# Design review of a minibinder against a Bacteroidota IS200-like transposase domain protein

The starting design is a 92-residue minibinder that lays a face of beta strands against a mostly helical patch on its target, a transposase IS200-like domain-containing protein from Bacteroidota.

Target sequence: MNGTRDFIYIHALWAIKDDQSLLPLSIRKVLFTFIQKEAVANGIQLLAINGPADHVHCLFKLMPFQHVSGIVKQLKETTAEWLNNNKLLQHPFEWDEAFAVYSVSPTTIDKATDYIVKQEQYHATKTLAQELEAFDKMNAHL

Starting binder sequence: MEVRVESPMRMELLPPEKDGDGNIYIIVILVDEDGREYIVAVEVIYDPDDPDLDADDIDVVIRQTSSGEFIVRARRSDGRPVRYRVVVARAN

Co-folded model of the target and the binder:
């Protein structure tokens, strides 16, 4: 074989802590730019990032030596610290402790990317709770 | 579109974005001589009296003061004013 073949793709989702003020769009743009820079600096192959005012979606390729929860926790910890250190919000910022991760088939990467890019459009009529319920239904037969 | 820095900093201009309300986002990464990195986002607010405004029609000038504060000015290339907001964050 001509080298290792690793095609593991993860769609991660995490939300602001309950009762926090929402993230304004201008803050989200700076945040997503920061996450892209952090991903490069830490060897995380980020394929897509976006999100509405109350949560973030990431799509990344997982290297076999990386830990899924380790990547998500690192991004959450680093961004919360960064938001607070820059005083970008009128309050101390926290992410909710929970997160979601889903495997993405290599054959559906384009669909997952499109879904993440269109998050503002999706959430024009859907809440985070409705989105999570839809993902739960997709996985309920398990 | 012209985005320039009047301070001794390196600049990377990201592709501009437009949201569903017509607001335009111009995002710039700046690096000073000491290696400090900053992200500057300019939100140009949609004006229904100027619906054809495009990122290519917007000029931005950025300067860092001696106290480290950023002064950011945005306007149309023809000199007409635009309504805008600025966010600056240290990246490292």
């Amino acid at each position: 074989m001509n080298g290792t073949r690793d095609f593991i793709y993860i769609h991660a989702l995490w939300a602001i802590k309950d009762d926090q003020s929402l993230l304004p769009l201008s803050i989200r743009k700076v945040l997503f730019t920061f996450i892209q820079k952090e991903a490069v600096a830490n060897g995380i192959q980020l394929l897509a990032i976006n999100g509405p005012a109350d949560h973030v979606h990431c799509l990344f390729k997982l290297m076999p030596f990386q830990h899924v929860s380790g990547i998500v926790k690192q991004l959450k910890e680093t961004t919360a610290e960064w938001l607070n250190n820059n005083k970008l919000l009128q309050h101390p910022f926290e992410w909710d402790e929970a997160f979601a991760v889903y495997s993405v088939s290599p054959t559906t990467i384009d669909k997952a990317t499109d879904y993440i890019v269109k998050q503002e459009q999706y959430h024009a009529t859907k809440t985070l709770a409705q989105e999570l319920e839809a993902f739960d239904k997709m996985n309920a037969h398990l | 579109m012209e985005v320039r820095v009047e301070s001794p900093m390196r600049m990377e201009l990201l592709p501009p974005e437009k949201d569903g309300d017509g607001n335009i986002y111009i995002i710039v990464i700046l690096v000073d001589e000491d290696g400090r990195e900053y992200i500057v986002a300019v939100e140009v607010i949609y004006d229904p009296d100027d619906p054809d405004l495009d990122a290519d029609d917007i000029d931005v000038v950025i300067r860092q003061t001696s106290s480290g504060e950023f002064i950011v000015r945005a306007r149309r290339s023809d000199g007409r004013p635009v309504r805008y907001r600025v966010v600056v964050a240290r990246a490292n």

In the middle of the interface, binder I39 rests on target V30, T33 and F34, binder I29 on T33, and binder V87 on I27 and V30. Binder A89 sits against target W82, N86 and L88, while the backbone of neighboring R90 hydrogen-bonds to W82 and N86. Binder D19 and Y25 meet target L25, with Y25 also reaching K29. Salt bridges join binder E17 to target K29 and binder E37 to target K37.

All structures and binding effects here are computed, and none has been tested by experiment. Each step makes a substitution in the baseline, meaning the best design up to that point.

1. As for V87K, the binder is predicted to end up binding worse. On strand 8, valine touches target I27 and V30, whereas lysine keeps only I27. A flexible, charged side chain is probably a poor match for these aliphatic residues. The starting design remains the baseline.

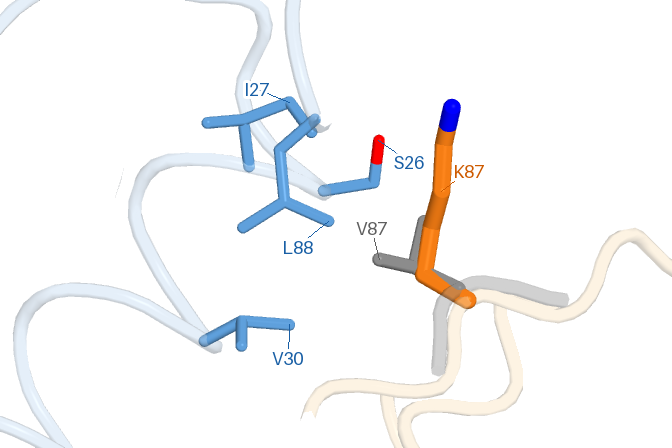
Binder V87K is shown with the old side chain in gray, the new one in orange, and target S26, I27, V30 and L88 in blue. Each close-up shows one of several predicted models, with close polar atoms joined by dashes; the text goes by what most predictions agree on, which may be fewer bonds.

2. V87I: predicted binding improves over the baseline. Isoleucine keeps valine's contacts with target I27 and V30 and also reaches S26. It has the same beta-branched, nonpolar character with one more carbon, which likely fills the space against the helix more fully. V87I is carried forward.

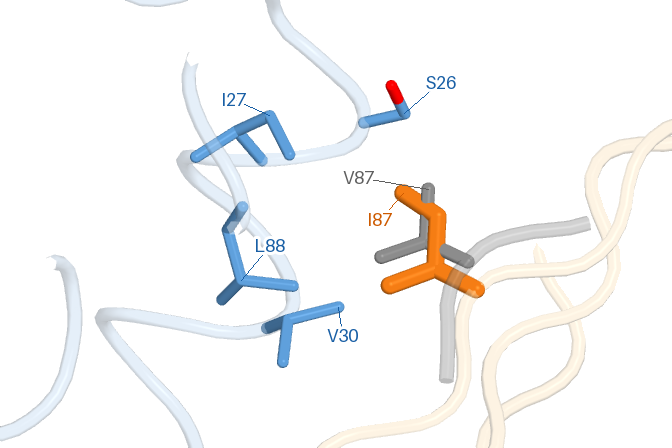
Binder V87I is shown beside target S26, I27, V30 and L88.

3. S66P in the binder, compared with the baseline, produces about equivalent binding in the model. The position lies in a loop, and neither serine nor proline makes lasting contact with the target. Restricting the backbone here seems to matter little to the interface, and S66 stays.

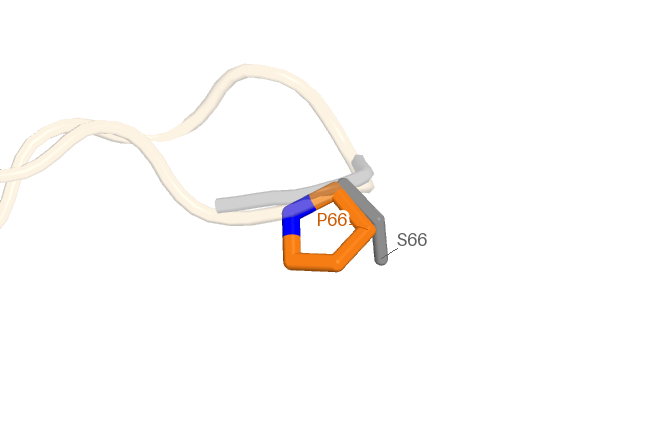
Binder S66P is shown with no target residue close enough to draw.

4. With I87W, the binder is expected to end up binding much worse. Tryptophan still meets target S26 and I27 but gives up V30, as lysine did. The broad, rigid ring probably cannot settle where isoleucine does, which suggests that shape matters here as well as hydrophobicity. The baseline keeps I87.

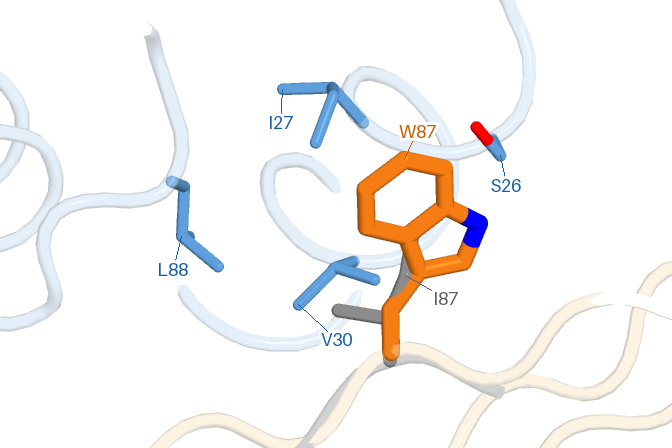
Binder I87W is shown with target S26, I27, V30 and L88.

5. E17S: modeled binding improves over the baseline. On strand 3, glutamate's salt bridge to target K29 gives way to a hydrogen bond from serine. A salt bridge need not be an advantage, since it costs water contacts and side-chain freedom, and a shorter polar residue may engage this lysine more cheaply. E17S joins V87I in the baseline.

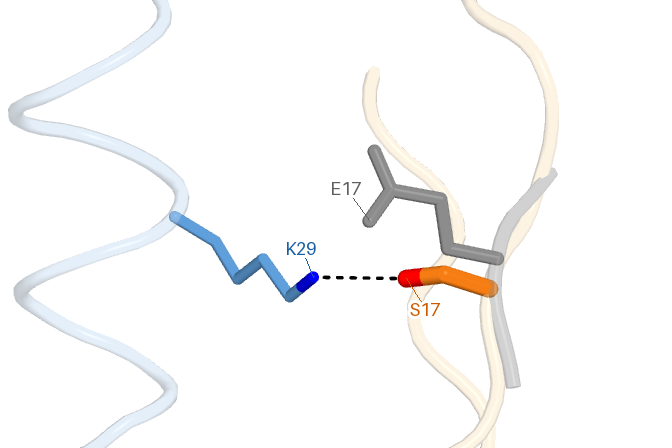
Binder E17S is shown next to target K29.

6. D19L in the binder, set against the baseline, produces looser predicted binding. Aspartate on strand 3 lies against target L25, and leucine touches both L25 and K29. Elsewhere, binder D21 comes to rest on L25, while binder E37 stops packing against target K37. The added contacts do not account for the decline, though removing a negative charge near K29 may contribute. D19 is retained.

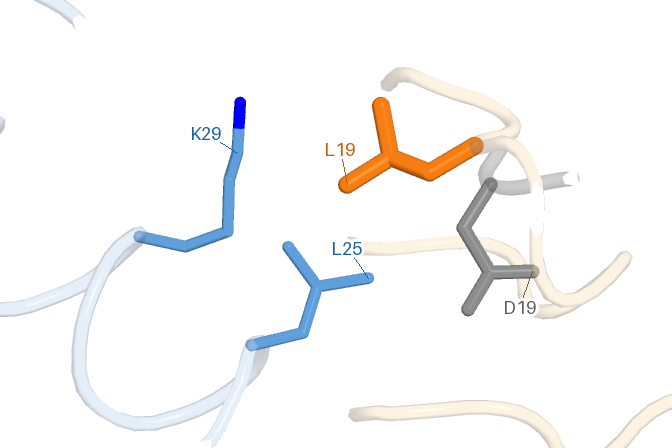
Binder D19L is shown with target L25 and K29.

7. As for A89F, the binder is predicted to end up binding far worse. Alanine on strand 8 nestles against target W82, N86 and L88, but with phenylalanine the model finds no reliable placement for the binder. The likely reading is that a site suited to a methyl group has no room for a ring. A89 stays.

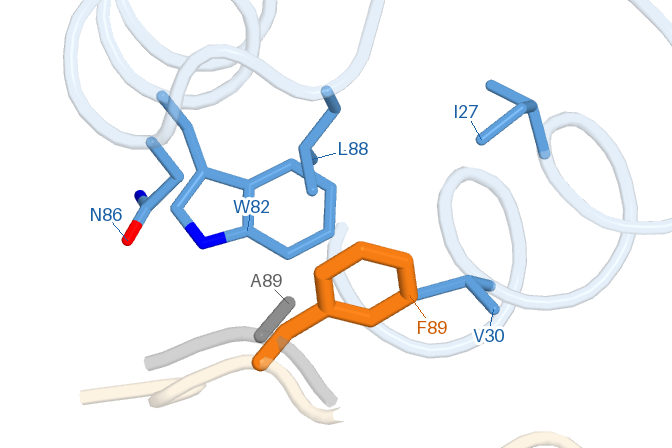
Binder A89F is shown among target I27, V30, W82, N86 and L88.

8. S17D: computed binding holds about steady versus the baseline. Aspartate replaces serine's hydrogen bond to target K29 with a salt bridge. Since aspartate matches serine and serine outperforms glutamate, a short side chain appears to matter more here than charge. The baseline keeps S17.

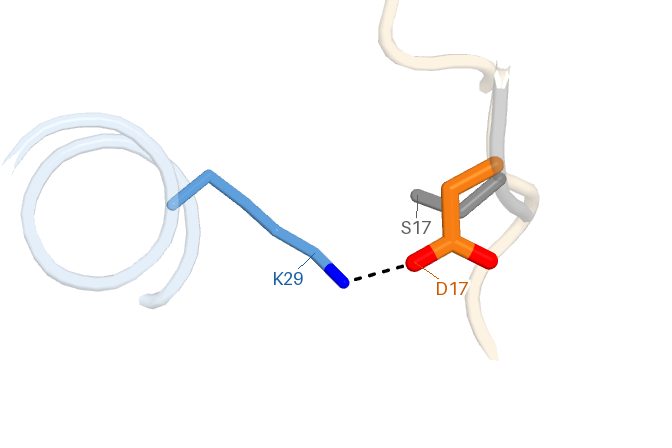
Binder S17D is shown beside target K29.

9. E37D in the binder is expected to produce binding roughly equivalent to the baseline's. Both acids at this strand 5 position lie against target K37 and form a salt bridge with it. The long, flexible lysine can presumably adjust to a partner one carbon shorter. E37 remains.

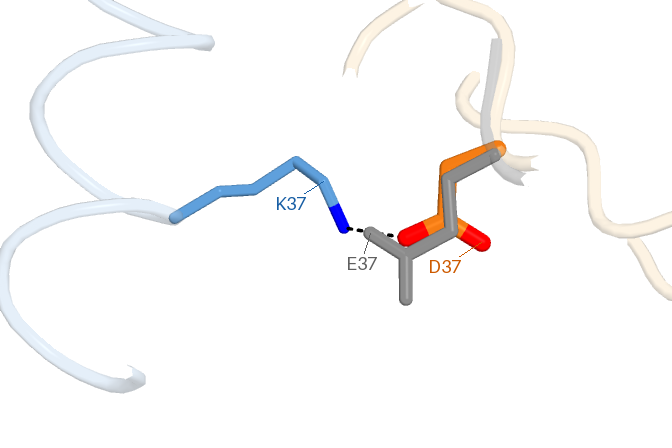
Binder E37D is shown beside target K37.

10. With I39E, the binder ends up binding far worse in the prediction. Isoleucine on strand 5 covers target V30, T33, F34 and K37 in the baseline, while the glutamate variant yields no trustworthy bound arrangement. Burying a charge on this largely nonpolar surface is probably too costly, even with K37 nearby. I39 is kept.

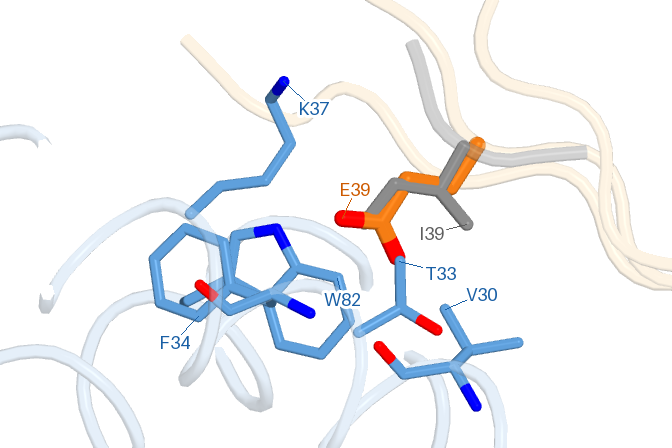
Binder I39E is shown with target V30, T33, F34, K37 and W82.

11. I27T: predicted binding deteriorates sharply versus the baseline. The binder's own I27, on strand 4, leans on target K29, whereas threonine loses that contact and only grazes T33. Lysine has a long hydrocarbon stem, and the smaller, more polar threonine probably covers it less well. The binder keeps I27.

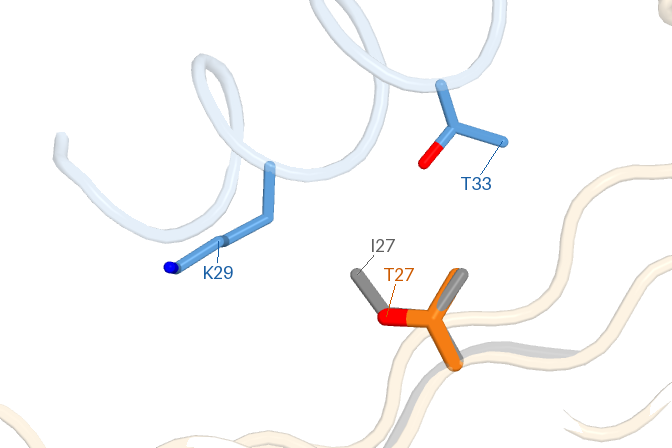
Binder I27T is shown with target K29 and T33.

12. I39F in the binder, compared with the baseline, produces much looser modeled binding. Phenylalanine retains target V30, T33, F34 and K37 and adds W82. However, binder I29 loses its contacts with T33 and K37, and binder E37 no longer packs against K37. The ring may prop the neighboring strands away from the helix. Together with I39E, this suggests that the position needs both nonpolar character and moderate size, and I39 stays.

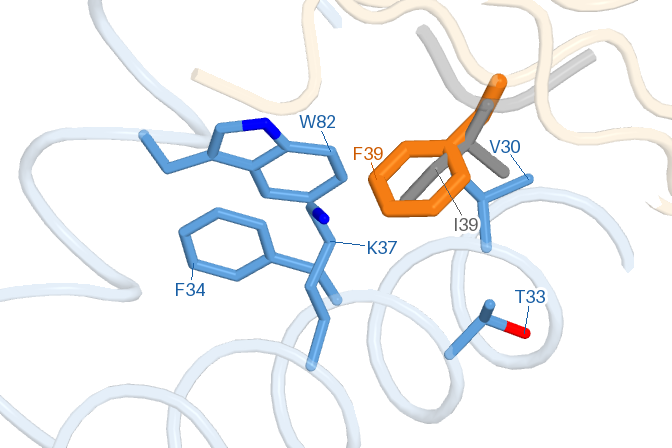
Binder I39F is shown among target V30, T33, F34, K37 and W82.

13. As for S17Y, the binder is expected to end up binding worse. Tyrosine lies against target K29 without serine's hydrogen bond, and binder Y25 loses its own contact with that lysine. The new ring may compete with Y25 for space, consistent with a preference for short polar residues at position 17. S17 is retained.

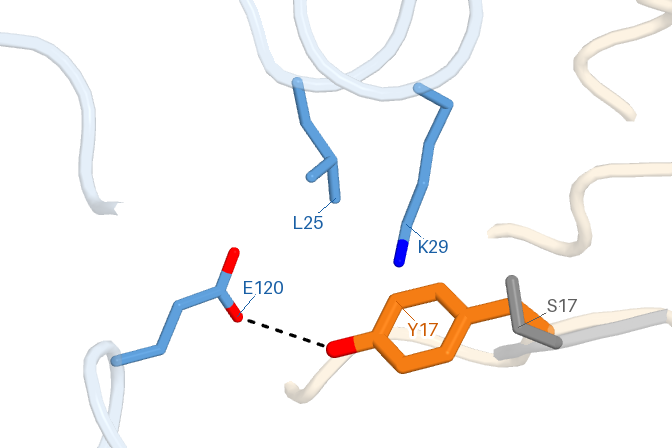
Binder S17Y is shown with target L25, K29 and E120.

14. I87W, now in the design carrying E17S: computed binding deteriorates greatly versus the baseline. As in step 4, tryptophan holds on to target S26 and I27 and loses V30. The serine on strand 3 apparently does nothing to make room for it, and I87 stays.

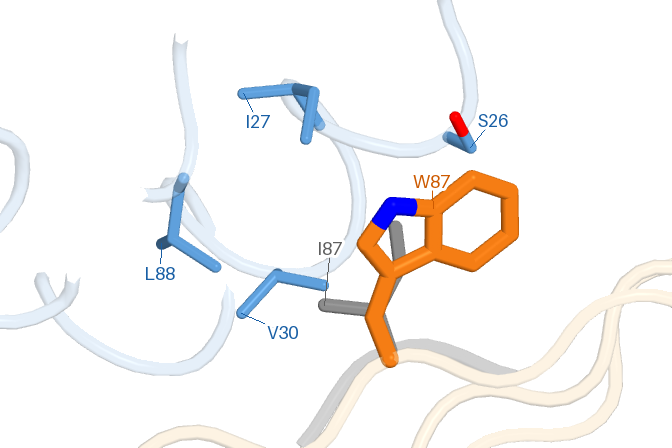
Binder I87W is shown beside target S26, I27, V30 and L88.

15. A41L in the binder, compared with the baseline, produces tighter predicted binding. Alanine on strand 5 only brushes target V30, while leucine sits against S26, K29 and V30. Around it, binder D19 gains a salt bridge to K29, binder I27 reaches T33, and binder E43 hydrogen-bonds to S26. In exchange, binder L14 leaves T33, binder Y25 leaves L25, and binder S17 loses its hydrogen bond to K29. Leucine plausibly fills a gap over the helix, although its direct effect cannot be separated from these shifts. A41L is carried forward with V87I and E17S.

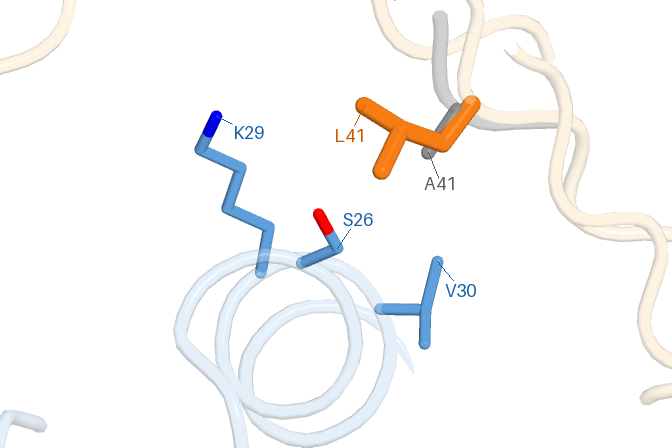
Binder A41L is shown with target S26, K29 and V30.

16. With A89Q, the binder is predicted to end up binding much worse. Glutamine keeps the contacts with target W82, N86 and L88 and adds a hydrogen bond to N86. Across the interface, binder L41 and E43 lose their hold on target S26, and binder D19 loses its salt bridge to K29. Binder S17 regains its hydrogen bond to K29, and binder Y25 meets L25 and S26. As with phenylalanine, excess bulk is the likely problem, here shifting the binder at a cost the new bonds do not repay. A89 remains.

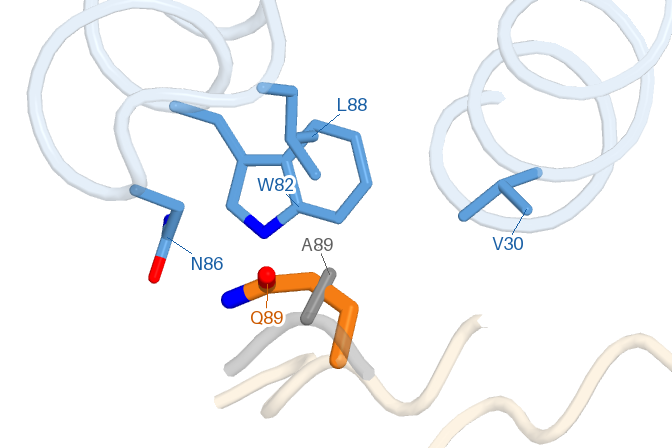
Binder A89Q is shown with target V30, W82, N86 and L88.

17. R85K: modeled binding holds roughly steady versus the baseline. Arginine on strand 8 only skims target S26, and lysine has no persistent target contact. Binder S17 picks up a hydrogen bond to target K29, and binder Y25 meets L25 and S26. Meanwhile, binder I27 leaves T33, and binder E43 loses its polar links to S26 and K29. These exchanges may offset one another or simply carry little weight. R85 is kept.

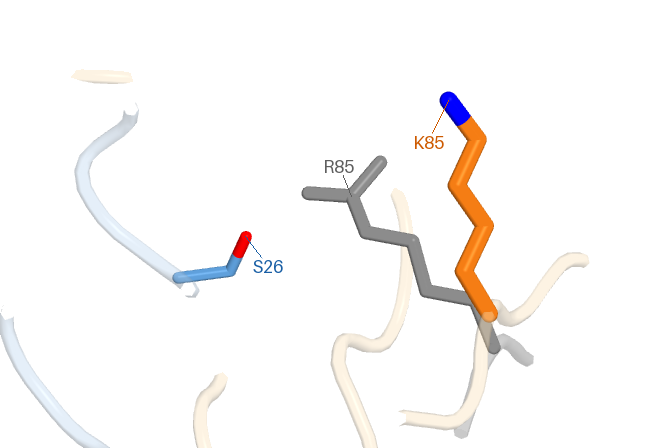
Binder R85K is shown near target S26.

The best design overall is the one from step 15, which carries E17S, A41L and V87I. It is predicted to bind far better than the starting design, and its interface is modeled with confidence.

Final binder sequence: MEVRVESPMRMELLPPSKDGDGNIYIIVILVDEDGREYIVLVEVIYDPDDPDLDADDIDVVIRQTSSGEFIVRARRSDGRPVRYRVIVARAN

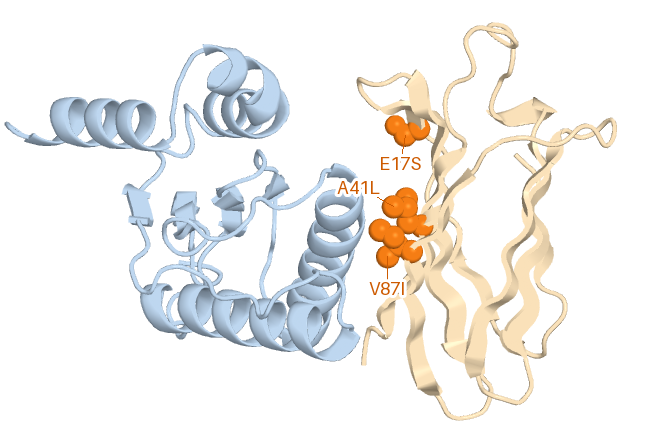
The whole final complex is shown with the target in pale blue, the binder in pale orange, and the side chains changed by E17S, A41L and V87I as orange spheres.

For this target, the predictions favor medium-sized aliphatic side chains along the helix face from S26 to K37. Binder I39 covers target V30, T33, F34 and K37, binder L41 and I87 close around S26 and V30, and binder I27 and I29 lie against K29 and K37 respectively. Against target W82, N86 and L88, they favor a small alanine at binder position 89, next to the backbone hydrogen bonds of R90.

Around that core, the predictions favor polar partners for the target's lysines. Near K29, aspartate does better than leucine at binder position 19, and serine or aspartate suits position 17, although the S17 hydrogen bond is absent from the final model. Either acid serves at binder position 37, opposite target K37. The predictions argue against glutamate or phenylalanine at binder position 39, lysine or tryptophan at 87, threonine at 27, tyrosine at 17 and bulky residues at 89. A larger side chain appears to help only where there is room for it, so any contact it adds should be weighed against what its neighbors lose.